# Designing a nanobody against the penicillinase repressor

A surface that mixes hydrophobic side chains, charged groups and exposed strand backbone poses a chemical problem. Covering a hydrophobic group releases water favorably, but covering a polar one is costly unless the binder replaces the hydrogen bonds that water supplied. The site considered here, on the penicillinase repressor from Bacillota, is such a surface, and the binder is a nanobody (VHH).

Target sequence: MKKYEVTNKELDVLKILWESQKSLTAKDIHTINPDLVLSTIQISLKKLIKKKLIEVKDIVYSGTVLTRSYVPLVSEEAFVIDQYAGLNISVLLSEFLGNSSSEKMSEELEELEEILRQKKRDLQ

Starting nanobody: QLQLVESGGGLVQAGGSLRLSCTASGSADLMGWFRQGPGKEREFVAVIDWSSGRTYYVDSVKGRFTISRDNAKNTLYLQMNSLKSEDTAVYYCAAKSAGGNRRLYWGKGTRVTVSS

In silico complex, binder last:
Amino acid sequence: MKKYEVTNKELDVLKILWESQKSLTAKDIHTINPDLVLSTIQISLKKLIKKKLIEVKDIVYSGTVLTRSYVPLVSEEAFVIDQYAGLNISVLLSEFLGNSSSEKMSEELEELEEILRQKKRDLQ
Amino acid sequence: QLQLVESGGGLVQAGGSLRLSCTASGSADLMGWFRQGPGKEREFVAVIDWSSGRTYYVDSVKGRFTISRDNAKNTLYLQMNSLKSEDTAVYYCAAKSAGGNRRLYWGKGTRVTVSS
Repeated sequence: MKKYEVTNKELDVLKILWESQKSLTAKDIHTINPDLVLSTIQISLKKLIKKKLIEVKDIVYSGTVLTRSYVPLVSEEAFVIDQYAGLNISVLLSEFLGNSSSEKMSEELEELEEILRQKKRDLQ
Repeated sequence: QLQLVESGGGLVQAGGSLRLSCTASGSADLMGWFRQGPGKEREFVAVIDWSSGRTYYVDSVKGRFTISRDNAKNTLYLQMNSLKSEDTAVYYCAAKSAGGNRRLYWGKGTRVTVSS
């Protein structure tokens, strides 16, 4: 059973927020994806706040308007894991490692080894 | 047609305190304070989200100013402590009305002068 349930429009908004390095206003989201109508963005943001998937980060004064800016509360990775509760992590990692370039793979492998080393220490 | 009436401005010595008030004629979504110093553009100071009570401040006043509200009186407050000469300005109450209005409503302002 999924912990996080969102509509397609809400997910479109979430994806924009996850890709951003900073908090975004509804107008920022519309600028990034003009196919999302501003009223739909506003409704989606309200629903995502109620579901505790995002929060208001700041109130921004821009010229003559005060508006809210938003950040995600749940990472994209946590959301994806929730949507696919039956994933086999060993198979997923094998597919990832088999498809990566050798240069990028070397960096990822070193990071993964350090993560695993740290986790093994934590279990002791 | 949201009307805003400020009060509480005055002359105070540096390091002193003042409390500003603003009473609104109707329901607000966001209410806050802006200020305009001599020869400067109007700048944001602080805002409160009326429904949640969450507060937001410009960095230069964090730790010195506290915005608050009294829902029963439909009144916004700004407690200003540790005042500095650079806080000298006309302080304006501003509000975005409930119901999706895109514009800000403004009070007439109240003058704060911080002397050294």

Residues are numbered sequentially along each chain, not by an antibody scheme. All structures and binding outcomes here are computed predictions, and none has been checked by experiment.

In the starting model, binder residues Leu30, Phe34, Val47, Tyr56 and Leu104 cover a hydrophobic patch built around the target's Ile59, Tyr61 and Leu66. Binder Asp29 and Asp49 form salt bridges with target Arg68, and binder Lys96 lies near the same arginine. Binder Arg54 pairs with target Glu55.

Each mutant is made from the running best and compared with it, beginning with the starting nanobody.

## Tyr56Glu/Leu104Phe

The Tyr56Glu/Leu104Phe mutant is predicted to bind more weakly, so the running best stands. Before the edits, binder Tyr56 lies against target Val56, Asp58 and Ile59, while binder Leu104 rests on target Tyr61 and Leu66.

The mutant cannot be placed reliably on the target, so its contacts are unknown. Glutamate plausibly gives up the ring's broad surface and brings negative charge toward target Asp58, while phenylalanine may fit poorly where leucine sat. Either edit could be responsible.

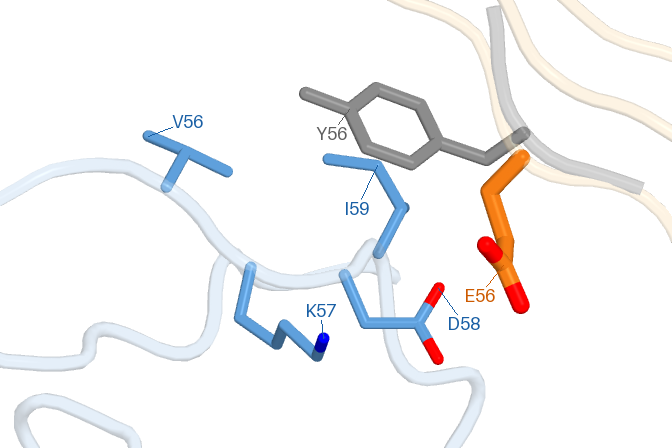
Tyr56Glu is overlaid on the earlier pose beside target Val56, Lys57, Asp58 and Ile59, with the old side chain gray, the new one orange and target residues blue. Only one of the repeated predictions is pictured each time, with dashes for its possible hydrogen bonds; the text counts only contacts that most of the models share.

## Asp49Ser/Arg102Glu

With Asp49Ser/Arg102Glu, predicted affinity decreases, and neither edit is kept. In the running best, binder Asp49 pairs with target Arg68, whereas binder Arg102 only grazes target Val65.

No dependable arrangement emerges for the mutant. A neutral serine cannot form the salt bridge, which is a likely cost, but its effect cannot be separated from the charge reversal at position 102.

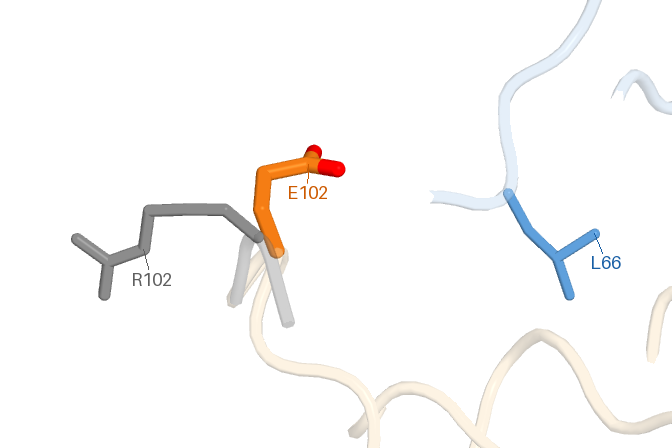
Arg102Glu is superimposed on the earlier pose near target Leu66.

## Arg103Lys

Arg103Lys leaves predicted affinity about the same and is not adopted. Neither arginine nor lysine makes a lasting contact with the target here, and the positive charge is preserved. Elsewhere, binder Tyr56 loses its contact with target Val56, apparently at little cost.

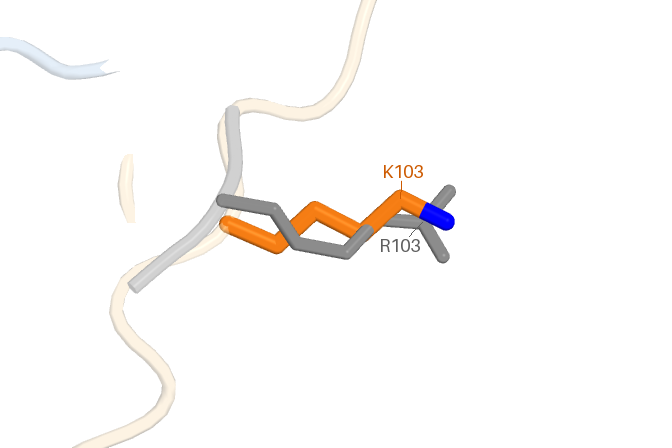
Arg103Lys is shown with no target residue near enough to draw.

## Leu104Val

On its own, Leu104Val is expected to hurt binding, so leucine stays. The binder's leucine reaches target Tyr61 and Leu66, but the model cannot settle where the valine mutant sits.

Valine is also hydrophobic, yet it is shorter and branches closer to the backbone. Because this edit is isolated, it suggests that position 104 needs reach and shape as well as nonpolar character.

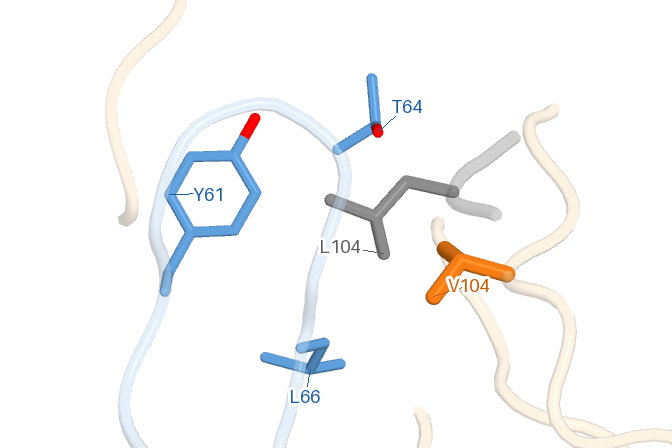
Leu104Val is shown with target Tyr61, Thr64 and Leu66.

## Asp29Gln/Tyr56Ile/Leu104Ala

Asp29Gln/Tyr56Ile/Leu104Ala gives a poorer predicted binder and is set aside. The original binder residues span the site: Asp29 pairs with target Arg68, Tyr56 covers the target strand around Ile59, and Leu104 meets target Tyr61 and Leu66.

The mutant's placement is uncertain. Glutamine removes a charge, isoleucine replaces a flat ring with a branched chain, and alanine is shorter even than valine. Each could contribute to the loss.

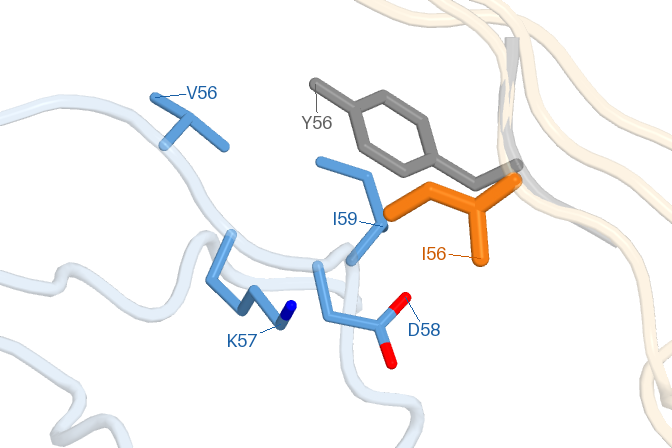
Tyr56Ile is laid over the earlier pose beside target Val56, Lys57, Asp58 and Ile59.

## Ser51Asp

Ser51Asp makes no appreciable difference to predicted binding, and the running best is unchanged. Neither serine nor aspartate engages the target steadily, so the added charge has no regular partner in this setting. The contact between binder Tyr56 and target Val56 again disappears without an evident penalty.

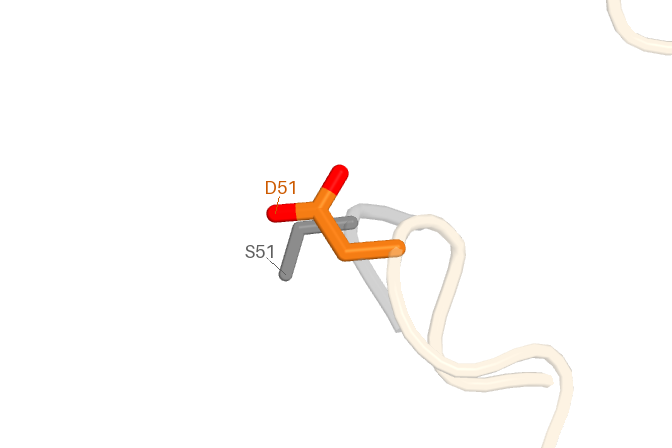
Ser51Asp appears with no target residue within drawing distance.

## Leu30Gly/Asp49Glu/Arg54Tyr

Predicted affinity decreases for Leu30Gly/Asp49Glu/Arg54Tyr, and the edits are dropped. Binder Leu30 normally nestles among target Ile59, Leu66 and Arg68, and binder Asp49 pairs with that arginine. Binder Arg54 forms a salt bridge with target Glu55 and a hydrogen bond to the backbone of target Val56.

Without a trustworthy mutant complex, the reasons are inferred. Glycine removes a hydrophobic side chain, glutamate keeps the charge but moves it outward, and tyrosine cannot form a salt bridge.

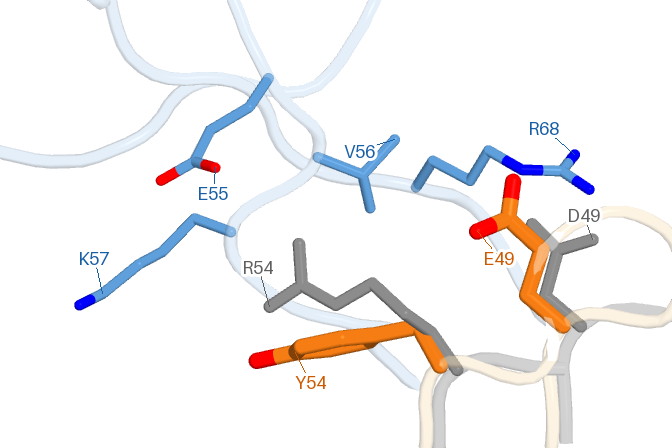
Arg54Tyr and Asp49Glu are overlaid on the earlier pose with target Glu55, Val56, Lys57 and Arg68.

## Ser51Asp/Ala98Leu

Together, Ser51Asp/Ala98Leu are expected to hurt, and neither is retained. Neither original binder residue has a persistent target contact, and the mutant has no well-defined position, so contacts do not explain the result.

Since Ser51Asp alone is neutral in this background, suspicion falls on Ala98Leu or on the combination. A branched hydrophobic group may suit position 98 poorly.

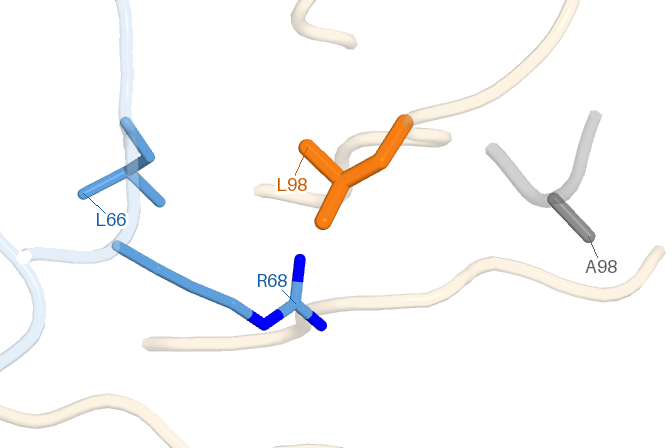
Ala98Leu is superimposed on the earlier pose near target Leu66 and Arg68.

## Asp29Ser/Leu30Met

The Asp29Ser/Leu30Met mutant is a poorer predicted binder and is not carried forward. Both original binder residues meet target Arg68, Asp29 through charge and Leu30 through close packing that extends to target Ile59 and Leu66.

The new contacts cannot be assigned with confidence. Serine gives up the charge pairing, and flexible methionine may fill the space less snugly than leucine, but the two effects are not separated.

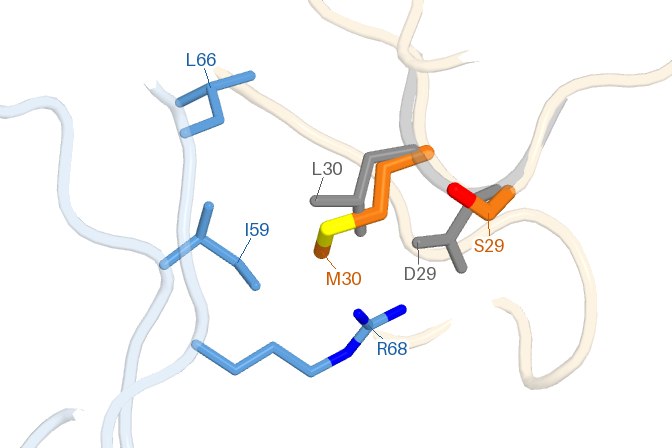
Leu30Met and Asp29Ser are laid over the earlier pose with target Ile59, Leu66 and Arg68.

## Arg54Phe/Tyr56Phe/Leu104Phe

Carrying Arg54Phe/Tyr56Phe/Leu104Phe, the nanobody is predicted to bind more weakly, so the starting sequence remains the running best. No reliable binding geometry is available for this mutant.

Phenylalanine at binder position 54 cannot reproduce arginine's polar bonds to target Glu55 and Val56. At position 56 it keeps the ring but loses the hydroxyl, and at position 104 it may crowd target Tyr61 and Leu66. More aromatic surface is not automatically useful, even beside a hydrophobic patch.

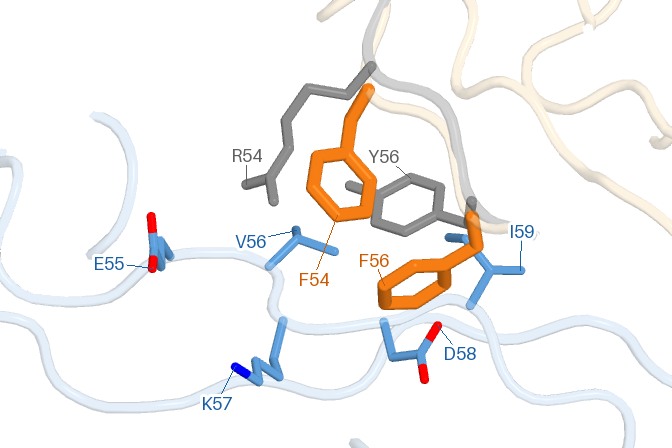
Tyr56Phe and Arg54Phe are overlaid on the earlier pose along target residues Glu55 to Ile59.

## Lys96Ser/Ala98Glu/Arg102Gln

With Lys96Ser/Ala98Glu/Arg102Gln, predicted affinity increases, and this mutant becomes the running best. Serine at binder position 96 removes a positive charge close to target Arg68, although neither it nor Glu98 makes a steady contact. Where binder Arg102 only grazed target Val65, Gln102 lightly brushes target Gln42 and the stretch from Thr64 to Thr67. Binder Leu30 also gains contact with target Thr67.

Relief of charge repulsion is a reasonable explanation. However, all three edits make the binder less positive, and none can take the credit alone.

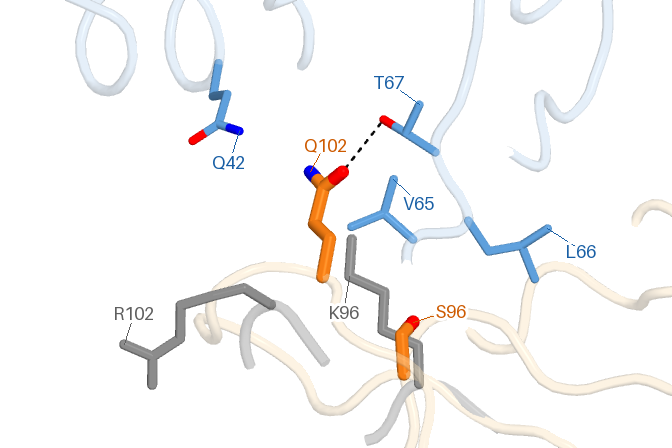
Arg102Gln and Lys96Ser are shown with target Gln42, Val65, Leu66 and Thr67.

## Tyr56Leu/Asn101His

Tyr56Leu/Asn101His is expected to hurt and is not kept. Binder Tyr56 covers target Val56, Asp58 and Ile59, whereas leucine reaches only Ile59. Binder His101 makes a glancing contact with target Gln42, where asparagine had no steady partner.

Elsewhere, binder Arg54 gains a hydrogen bond to the backbone of target Lys57, and binder Glu98 gains a salt bridge with target Lys46. The lost coverage by the ring may outweigh these additions, though histidine could also carry a cost.

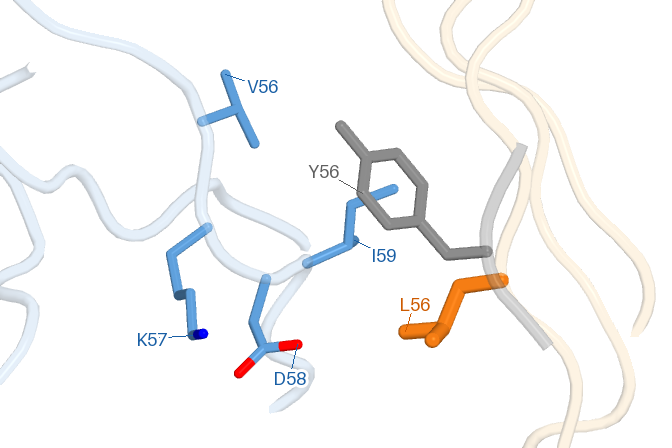
Tyr56Leu is shown beside target Val56, Lys57, Asp58 and Ile59.

## Leu30Asp/Val47Trp/Arg54Tyr

The Leu30Asp/Val47Trp/Arg54Tyr mutant is predicted to bind far more weakly and is discarded. In the running best, binder Leu30 and Val47 both press against target Ile59, with Leu30 also meeting target Leu66, Thr67 and Arg68.

The model finds no convincing placement for the mutant. Aspartate would put a charge against hydrophobic side chains, tryptophan may overfill valine's space, and tyrosine forfeits the salt bridge to target Glu55. These costs together could explain the large drop.

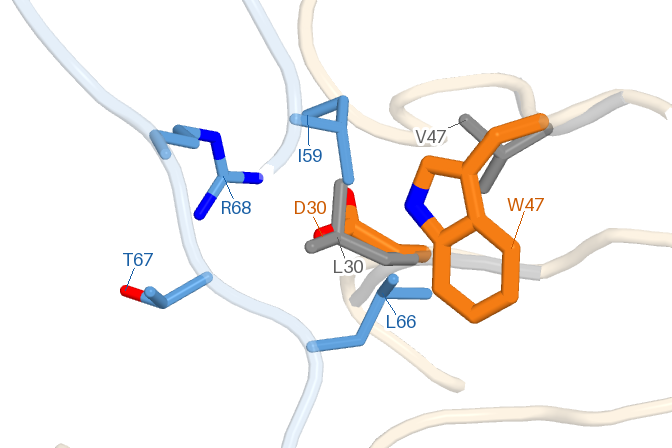
Leu30Asp and Val47Trp are superimposed on the earlier pose with target Ile59, Leu66, Thr67 and Arg68.

## Ser97Arg/Gln102Gly

Ser97Arg/Gln102Gly gives a better predicted binder, which takes over as the running best. The light contacts of binder Gln102 give way to a hydrogen bond between the backbones of Gly102 and target Leu66. Binder position 97 has no stable target contact before or after, while binder Glu98 gains a salt bridge with target Lys46.

Glycine's small size and flexibility may let the binder loop approach the target strand closely enough to pair with it. Arg97 could also influence the loop's shape, so the gain belongs to the pair.

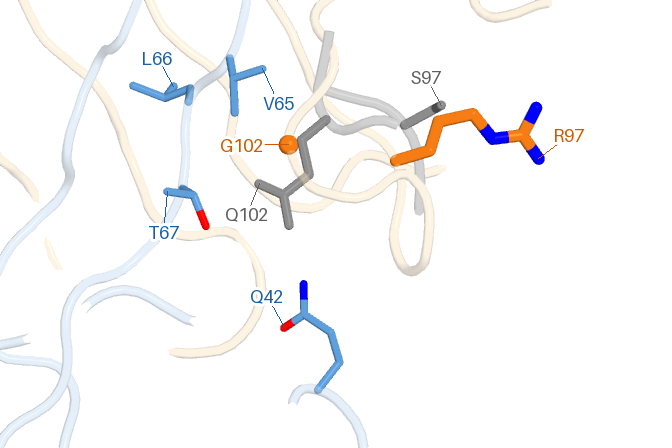
Gln102Gly and Ser97Arg are shown with target Gln42, Val65, Leu66 and Thr67.

## Ser51Asp in the current background

Added to this running best, Ser51Asp is expected to help, and it is carried forward. Binder Ser51 now just reaches target Arg68, and aspartate turns that contact into a salt bridge. Binder Asp29 adds packing and a backbone hydrogen bond to Arg68, and binder Ser96 bonds to the backbone of target Leu66. The bridge from binder Glu98 to target Lys46 is lost.

The same edit is neutral in the starting nanobody. The intervening edits probably bring position 51 within reach of the arginine, which illustrates how an edit's value depends on its background.

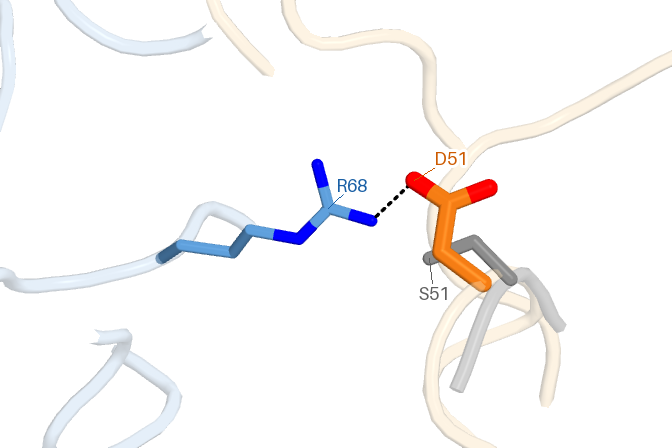
Ser51Asp is shown with target Arg68.

## Arg103Lys in the current background

Predicted affinity is essentially unchanged by Arg103Lys, so arginine stays. Either binder side chain only skims target Thr64, consistent with a peripheral role. Binder Asn101 loses contact with target Leu38 without a clear effect.

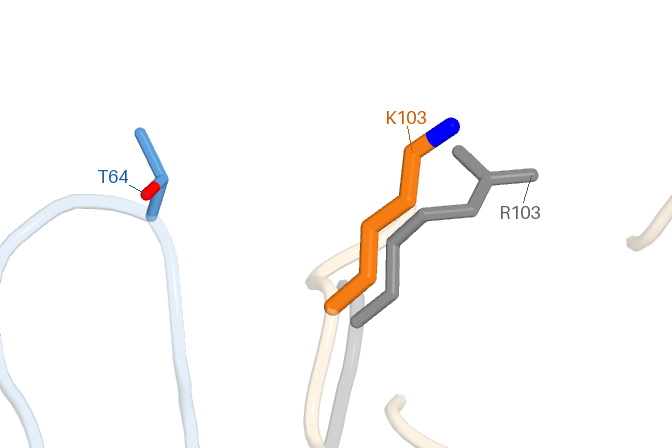
Arg103Lys is shown with target Thr64.

## The resulting design

The overall best design carries Ser51Asp/Lys96Ser/Ser97Arg/Ala98Glu/Arg102Gly. It is predicted to bind far more tightly than the starting nanobody, although confidence in its modelled interface is only moderate.

Final nanobody: QLQLVESGGGLVQAGGSLRLSCTASGSADLMGWFRQGPGKEREFVAVIDWDSGRTYYVDSVKGRFTISRDNAKNTLYLQMNSLKSEDTAVYYCAASREGGNGRLYWGKGTRVTVSS

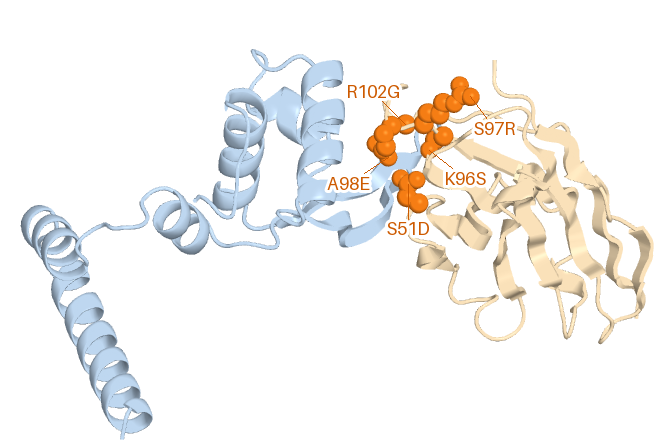
The whole final complex is shown with the target pale blue, the binder pale orange and the side chains that differ from the start as orange spheres.

## What this target wants from a binder

The predictions favor a closely fitted hydrophobic cover over target Ile59, Tyr61 and Leu66. In the final model, binder Leu30, Phe34, Phe44, Val47, Tyr56 and Leu104 provide it. The evidence is most direct for leucine at 104, where valine alone lowers predicted affinity. Leucine at 30, valine at 47 and tyrosine at 56 also appear preferable, although their replacements all come with other edits.

Around target Arg68, the predictions favor aspartates at binder positions 29, 49 and 51, with a small neutral residue at 96. Asp51 helps only once the loop from 96 to 102 has changed.

The favored design also satisfies the target's backbone. Binder Arg54 donates hydrogen bonds to target Val56 and Lys57, binder Ser96 and Gly102 bond to target Leu66, and the backbone of binder Leu104 pairs with target Thr64. Binder Glu98 adds hydrogen bonds to target Gln42, Thr67 and the backbone of Arg68, which suggests why a polar residue suits that position.

The predictions argue against shortening, enlarging or charging the hydrophobic contact residues, against replacing binder Arg54 with an aromatic residue, and against removing acids or keeping a positive charge beside target Arg68.